# Side-chain replacements in a minibinder against GreB

The binder covers a surface of the transcription elongation factor GreB where helices, strands and loops bring hydrophobic side chains together with serines, threonines and acidic residues.

Target sequence: MSTNIITTEGHEALKKELDHLWRVYRPEITQKVAWAASLGDRSENADYQYNKKLLREIDRRVRYLRKRLEDVKVVAYSPEQEGKVFFGAWVEIENDEGETMKFRIVGYDEIYGRNDYISIDSPMARALLKKEEGDEVVVHTPTGEATWYVSSIRYGQGVSTD

Starting 80-residue minibinder: ENEYEKEFKKVLELIEELKEYHEEEDDDELYEELEKLKDFVQKLYKEFKSSSNEDLREVLFKAFRKMKNKFDQLYLRKPP

The two are predicted to dock like this:
């Protein structure tokens, strides 16, 4: 079950996506379906079938966003979090082989389309909570045990744009 | 010999289990990454099984270990 928290930026992004889908994209696709339907051969019209599928996908996303926006609570930055890994942190970790990972810990609803975000519910994020720079983090995976070290913790703007 | 093959098979099994577990979550991005990883590990395994050259087998297994690390990273980054 997903946690019902979200960053300030994430909440704004969901609202903007919902508004765009409902006010702009959905009306556009609805017109394309109506145009294709007016041509009288709906079952064999590739444009009609494609746009009908897209409209269903839009409607599914709209329903999802409305429900999530009703349920989520915004967790904003607090100065008491500085120096520790908490919700909203950008964290960089390194292992004994010199491999690094850099990501932001965010809410479940924010991770789609962003490969630099991980959910607060993920095994890595749960292991990292309350850790400080230099701390060792040991996580268990199905292939064994993995050891990581926290090399950087940052909050706020100006971090990764990838 | 048999130990190496057990490791390949175990990782392929784990990839498939993670794919099936997350199929219900509608995470198409994770599913695609796991499919690519599965395909690559299967290719490595096939070449490993068909080779009698120990130097080549060592290179293939080293590549496999990198793929095992990639699996761990995917596992750790996504919610259960």
């Amino acid at each position: 079950m997903s946690t019902n928290i979200i960053t300030t930026e994430g909440h704004e992004a969901l609202k903007k996506e919902l508004d765009h889908l409902w006010r702009v994209y959905r009306p556009e696709i609805t017109q394309k379906v109506a145009w294709a339907a007016s041509l009288g051969d709906r079952s064999e019209n590739a444009d009609y079938q494609y746009n009908k599928k897209l409209l269903r996908e839009i409607d599914r996303r709209v329903r999802y966003l409305r429900k999530r926006l009703e349920d989520v609570k915004v967790v904003a930055y607090s100065p008491e979090q500085e120096g520790k890994v908490f919700f909203g942190a950008w964290v960089e970790i390194e292992n004994d082989e010199g491999e690094t990972m850099k990501f932001r810990i965010v809410g479940y609803d924010e991770i789609y389309g962003r490969n630099d975000y991980i959910s607060i519910d993920s095994p890595m994020a749960r292991a990292l909570l309350k850790k400080e720079e230099g701390d060792e983090v040991v996580v268990h995976t199905p292939t064994g045990e993995a050891t990581w070290y926290v090399s950087s913790i940052r909050y706020g703007q100006g971090v990764s744009t990838d | 010999e048999n130990e190496y093959e057990k490791e390949f098979k175990k990782v392929l099994e784990l990839i498939e289990e993670l794919k099936e577990y997350h199929e219900e979550e509608d995470d198409d991005e994770l599913y695609e990454e796991l499919e690519k990883l599965k395909d690559f590990v299967q290719k490595l395994y096939k070449e490993f099984k068909s080779s009698s050259n120990e130097d080549l087998r060592e290179v293939l297994f080293k590549a496999f270990r990198k793929m095992k690390n990639k699996f761990d990273q995917l596992y750790l980054r996504k919610p259960p």

All structures and binding outcomes here are computed predictions, with no experimental measurements behind them. Each variant is made from, and compared with, the best design so far, called the incumbent. Replacements are always in the binder, and residues numbered above 80 always belong to GreB.

## 1. Leu76Ile and Pro79Phe

Taken as a pair, Leu76Ile in helix 3 and Pro79Phe in the C-terminal tail are predicted to weaken binding. Neither the starting design nor this variant docks convincingly, so contacts cannot explain the difference. The start remains the incumbent.

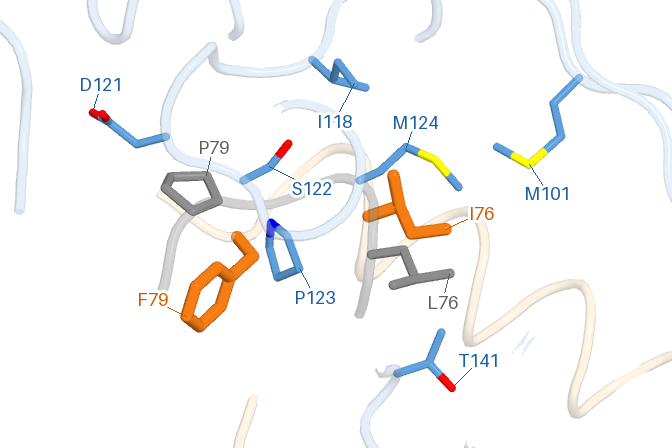
Leu76Ile and Pro79Phe near target Ile118, Pro123, Met124 and Thr141, with old side chains gray, new ones orange and target residues blue. Each close-up shows one of several predicted models, with close polar atoms joined by dashes; the text follows the consensus of the predictions, so the two can differ.

## 2. Arg77Asp and Lys78Tyr

According to the prediction, the Arg77Asp and Lys78Tyr variant binds worse than the incumbent. It removes positive charge where helix 3 meets the tail, but its placement is too uncertain to interpret. Neither replacement is kept.

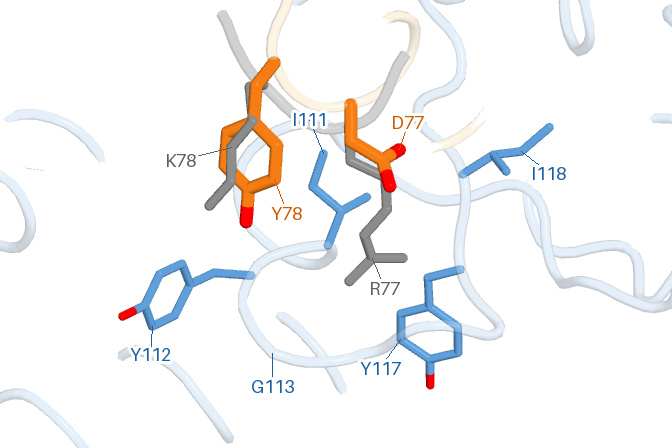
Arg77Asp and Lys78Tyr near target Ile111, Tyr112, Tyr117 and Ile118, with the old binder superposed on the new pose.

## 3. Asp72Gln and Pro80Arg

What is modeled here is Asp72Gln with Pro80Arg, and it appears to enhance binding greatly. The binder now has a defined pose. Gln72, in helix 3, rests against target Thr141 and hydrogen-bonds to Thr141 and Thr143, while the terminal Arg80 lies against Tyr108. Glutamine's longer reach and ability to donate hydrogen bonds may suit this threonine-rich loop, although either replacement could account for the gain. The variant becomes the incumbent.

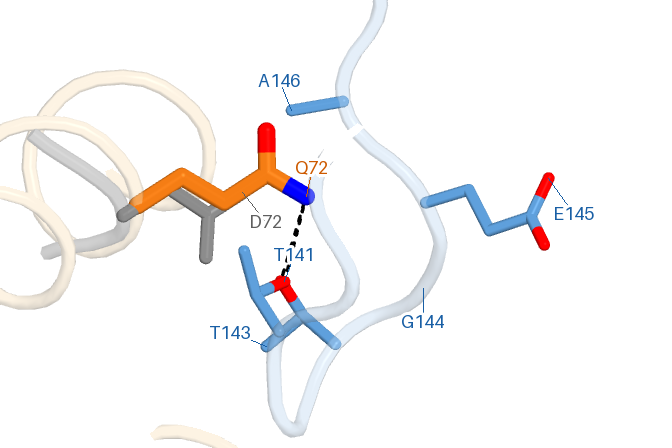
Asp72Gln beside target Thr141, Thr143 and Glu145.

## 4. Leu14Arg and Asp27Asn

Taken together, Leu14Arg and Asp27Asn are expected to loosen binding. In helix 1, Leu14 contacts target Pro142, and arginine also reaches Thr143. Loop position 27 makes no lasting contact with either side chain. A charge may be unwelcome beside the nonpolar proline ring, but the replacements are not separated, and both are dropped.

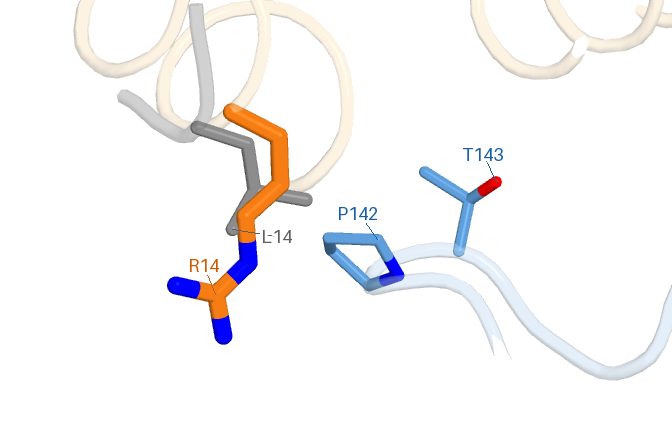
Leu14Arg beside target Pro142 and Thr143.

## 5. Lys78Asn

According to the prediction, the Lys78Asn variant binds far worse than the incumbent. Lys78 lies against target Pro123, whereas the shorter asparagine only grazes Ser122 and Pro123. Binder Gln73 also leaves Trp148, and binder Pro79 loses both its packing against Ile111 and its backbone hydrogen bond to Ser119. Lysine, which stays, seems to help position the whole tail.

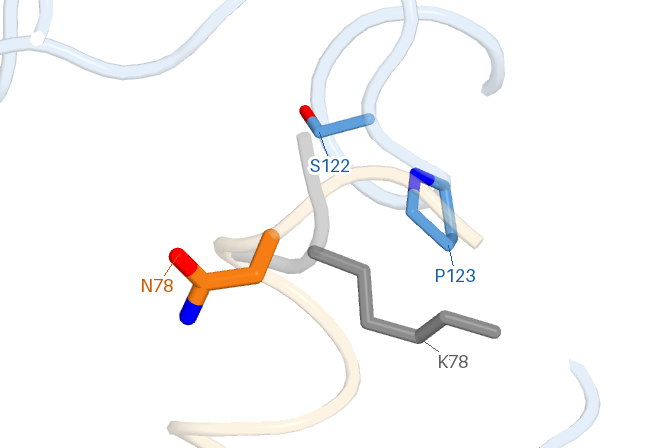
Lys78Asn beside target Ser122 and Pro123.

## 6. Phe71Ser

The modeled replacement is Phe71Ser, in helix 3, and it appears to enhance binding. Phenylalanine presses against target Thr143, while serine has no persistent partner on GreB. However, binder Leu14 now reaches Thr143, and binder Lys68 hydrogen-bonds to that residue's backbone. Removing the ring plausibly lets the target loop settle against these neighbors. Ser71 is carried forward.

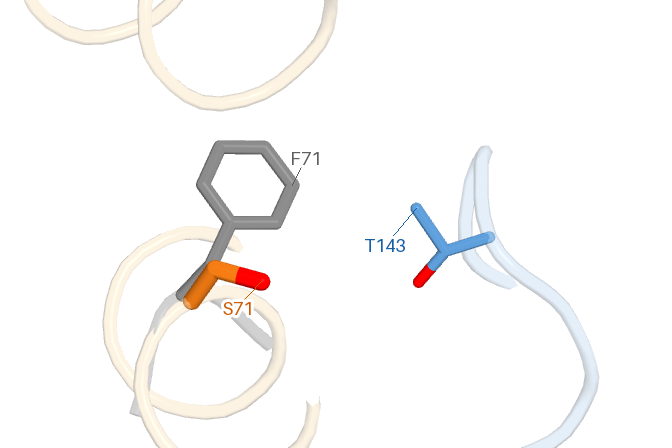
Phe71Ser beside target Thr143.

## 7. Leu14Pro and Arg80Met

In combination, Leu14Pro and Arg80Met are predicted to make binding much weaker. In the incumbent, Leu14 contacts Pro142 and Thr143, while Arg80 meets Tyr108 and hydrogen-bonds to target Ser2. The variant can no longer be placed reliably and is discarded. Proline may distort helix 1, and methionine lacks arginine's polar end, so either could contribute.

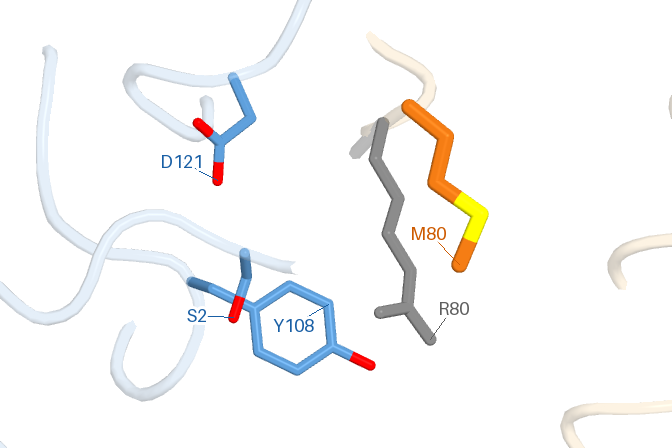
Arg80Met near target Ser2, Tyr108 and Asp121.

## 8. Phe40Ala and Arg77Thr

According to the prediction, the Phe40Ala and Arg77Thr variant binds better than the incumbent. Position 40, in helix 2, has no stable target contact before or after. Arg77 lies against Met101 and Ile118 and hydrogen-bonds to the backbones of Asn115 and Tyr117, whereas threonine keeps only the Ile118 contact. These losses do not explain the improvement, which could come from either position. Both replacements enter the incumbent.

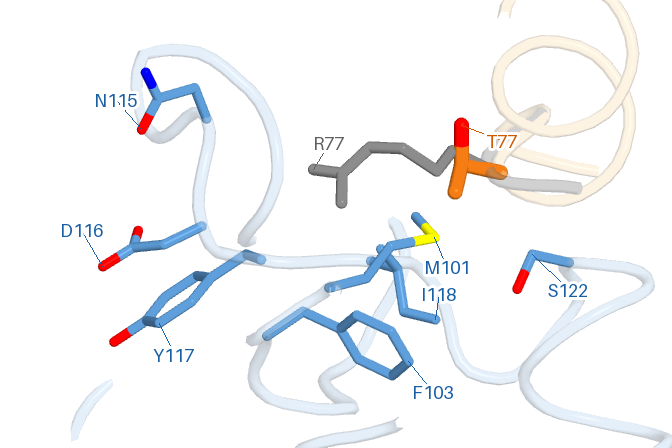
Arg77Thr near target Met101, Asn115, Tyr117 and Ile118.

## 9. Leu76Ile and Lys78Asn

What is modeled in this case is Leu76Ile with Lys78Asn, and it appears to impair binding severely. Isoleucine preserves leucine's contacts with Met124 and Val139 but trades Thr141 for Trp148. Position 78 only brushes Ser122 and Pro123, now with lysine as well as asparagine. Binder Pro79 again loses its bond to Ser119, suggesting that Asn78 acts through the shape of the tail. The incumbent stands.

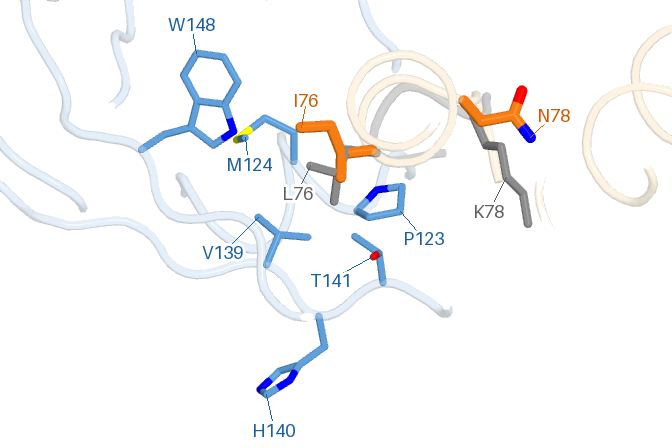
Leu76Ile and Lys78Asn near target Pro123, Met124, Val139, Thr141 and Trp148.

## 10. Tyr75Met and Leu76Asn

Taken together, Tyr75Met and Leu76Asn are expected to weaken binding greatly. In the incumbent's helix 3, Tyr75 covers target Pro123, Thr141 and Pro142, and Leu76 nestles among Met124, Val139 and Thr141. The variant has no dependable pose and is set aside. Losing the aromatic ring and putting a polar amide in a hydrophobic site are both plausible causes.

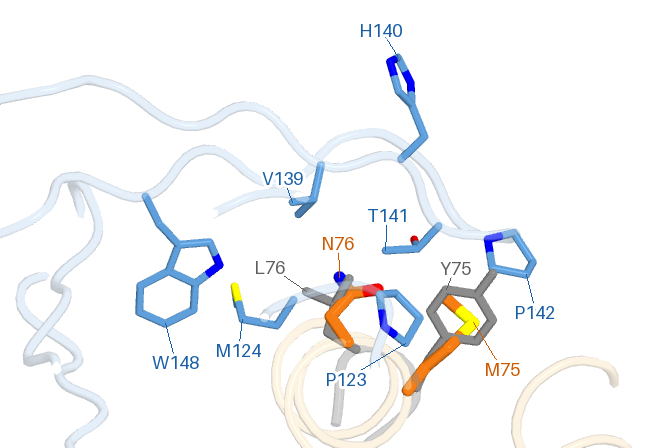
Tyr75Met and Leu76Asn near target Pro123, Met124, Val139 and Pro142, with the variant superposed on the earlier design's pose.

## 11. Glu5Ile and Glu35Lys

According to the prediction, the Glu5Ile and Glu35Lys variant binds about as well as the incumbent. These positions, in helices 1 and 2, make no sustained target contact before or after, which may explain their tolerance. Binder Val11 gains a contact with Thr143 to no evident benefit, and the replacements are not retained.

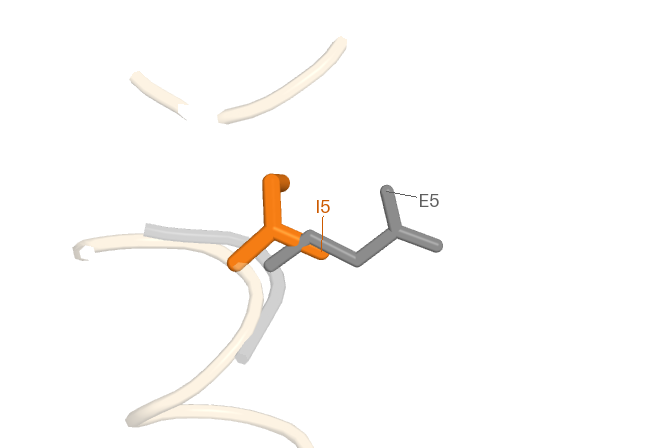
Glu5Ile, with no target residue near enough to draw.

## 12. Leu18Glu

The modeled replacement is Leu18Glu, in helix 1, and it appears to impair binding. Neither side chain steadily engages GreB, yet the binder's tail changes: Arg80 gains contact with Pro123, and Pro79 loses its bond to Ser119. A charge here may disturb the packing between the binder's own helices. Leucine stays.

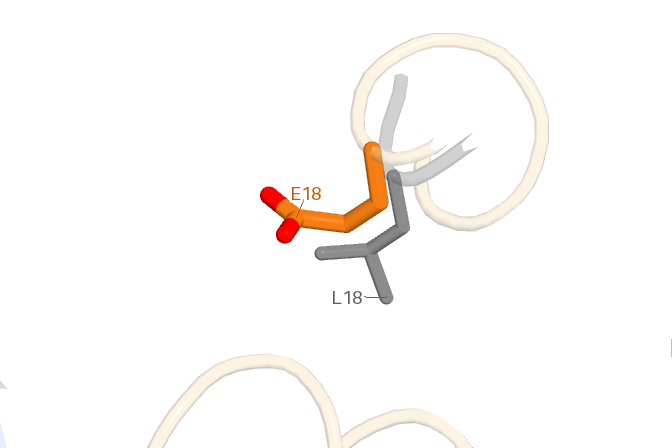
Leu18Glu, with no target residue within drawing range.

## 13. Leu76Ile

Taken alone, Leu76Ile is predicted to give weaker binding than the incumbent. The backbone hydrogen bond with Met124 survives, as does packing against Met124 and Val139. The side chain again exchanges Thr141 for Trp148, and binder Gln72 also stops resting on Thr141. Isoleucine branches closer to the backbone and probably fits less well, so leucine remains. The loss is smaller than in variant 9, which implies that Lys78Asn adds its own penalty there.

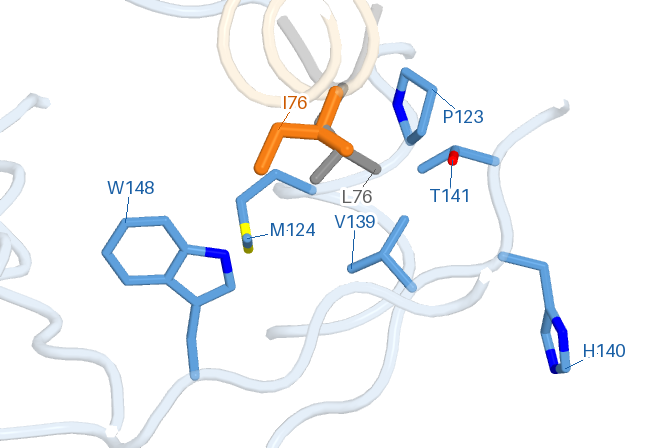
Leu76Ile among target Met124, Val139, Thr141 and Trp148.

## 14. Ser71Phe

According to the prediction, the Ser71Phe variant binds far worse than the incumbent. The restored ring meets Thr143, while binder Leu14 and Lys68 lose their respective packing and hydrogen bond there, and binder Glu25 loses its bond to Tyr108. New contacts from binder Asp27 to Tyr112, Pro79 to Ser119 and Arg80 to Asp121 do not compensate. This reversal supports the inference that bulk at position 71 obstructs the target loop, and serine is retained.

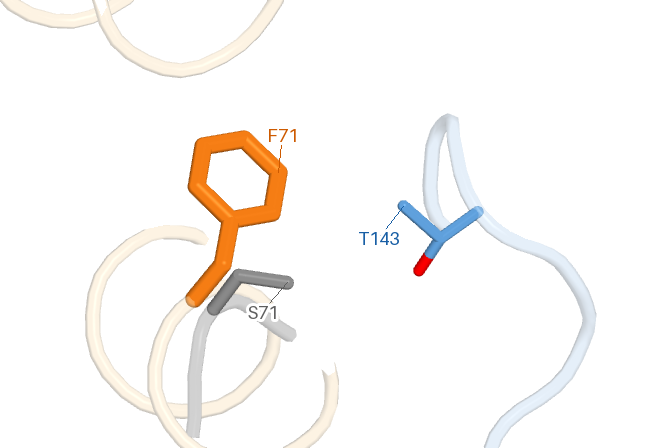
Ser71Phe beside target Thr143.

## 15. Gln72Ser and Thr77Leu

What is modeled here is Gln72Ser with Thr77Leu, and it appears to impair binding. Ser72 still touches Thr141 and bonds to Thr143, but lacks glutamine's hydrogen bond to Thr141. Leu77 keeps Ile118 and adds Met101 and Met124. The missing bond may outweigh the added packing, or position 77 may prefer a small residue, as variant 8 also hints. Neither replacement is adopted.

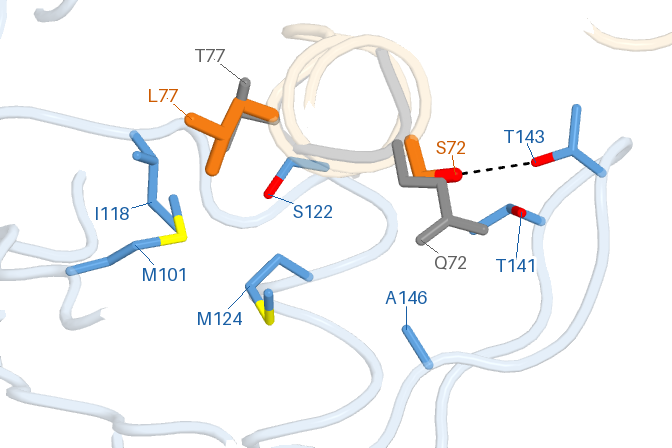
Gln72Ser and Thr77Leu near target Met101, Ile118, Met124, Thr141 and Thr143.

## 16. Glu25Pro and Gln73Arg

As a pair, Glu25Pro and Gln73Arg are expected to make binding far weaker. Proline removes the hydrogen bond from helix 1 to target Tyr108. In helix 3, arginine turns glutamine's hydrogen bond with Glu99 into a salt bridge and keeps Met101, but leaves Trp148. Binder Arg80 gains Pro123 as Pro79 loses its bond to Ser119. The salt bridge seemingly cannot offset these losses or possible strain from proline, and the incumbent is unchanged.

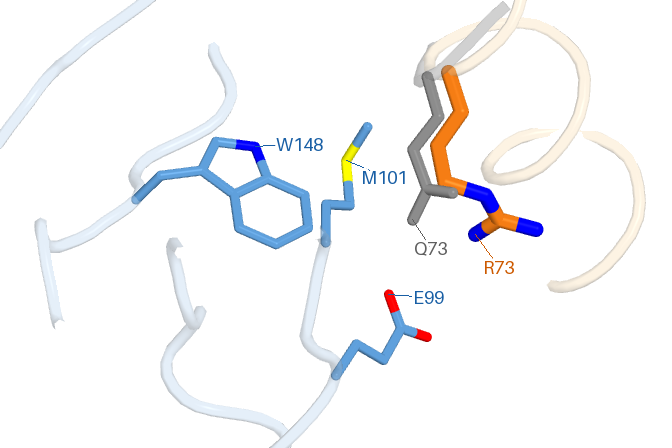
Gln73Arg beside target Glu99, Met101 and Trp148.

## 17. Pro79Arg

According to the prediction, the Pro79Arg variant binds worse than the incumbent. Proline sits against target Tyr108 and Ile111 with its backbone bonded to Ser119, whereas arginine merely skims Ser122 and Pro123. The compact ring probably both fits this hydrophobic patch and stiffens the tail. Proline is kept.

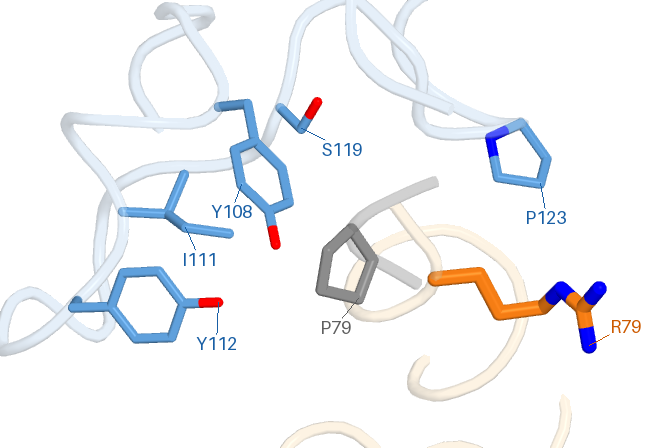
Pro79Arg near target Tyr108, Ile111, Ser119 and Pro123.

## The resulting design

The best design is variant 8, which carries Phe40Ala, Phe71Ser, Asp72Gln, Arg77Thr and Pro80Arg. It is predicted to bind far better than the start, through a confidently modeled interface.

Final sequence: ENEYEKEFKKVLELIEELKEYHEEEDDDELYEELEKLKDAVQKLYKEFKSSSNEDLREVLFKAFRKMKNKSQQLYLTKPR

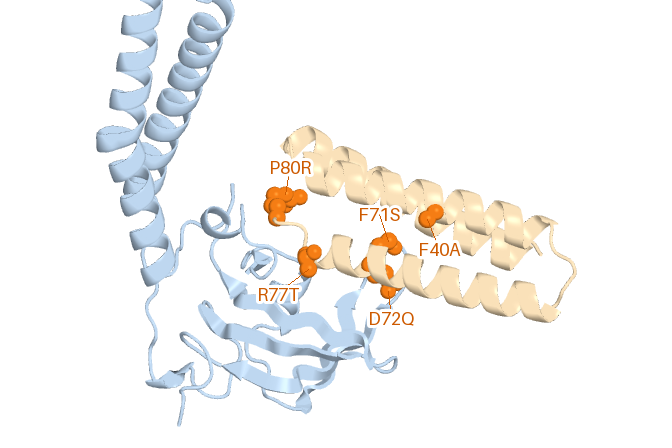
The final complex, with GreB pale blue, the binder pale orange and side chains that differ from the start as orange spheres.

## What the predictions favor against GreB

Helix 3 and the tail carry most of the interface. At its center, the predictions favor leucine at binder position 76 against target Met124, Val139 and Thr141, where even isoleucine costs predicted affinity. Beside it, the favored design has aromatic Tyr75 over the target's prolines, Gln72 bonding to Thr141 and Thr143, Gln73 spanning Glu99 and Trp148, and a compact Thr77 on Ile118, although these preferences rest on paired replacements.

The predictions also favor a small side chain at position 71, apparently leaving room for binder Leu14 and Lys68 to reach Thr143. In the tail they favor Lys78 and Pro79, and predicted binding falls whenever the backbone bond from position 79 to Ser119 is lost. They argue against bulk at 71, asparagine at 78, glutamate at 18 and, less certainly, proline in helix 1. An added contact is a poor guide by itself, because the same replacement can undo interactions elsewhere.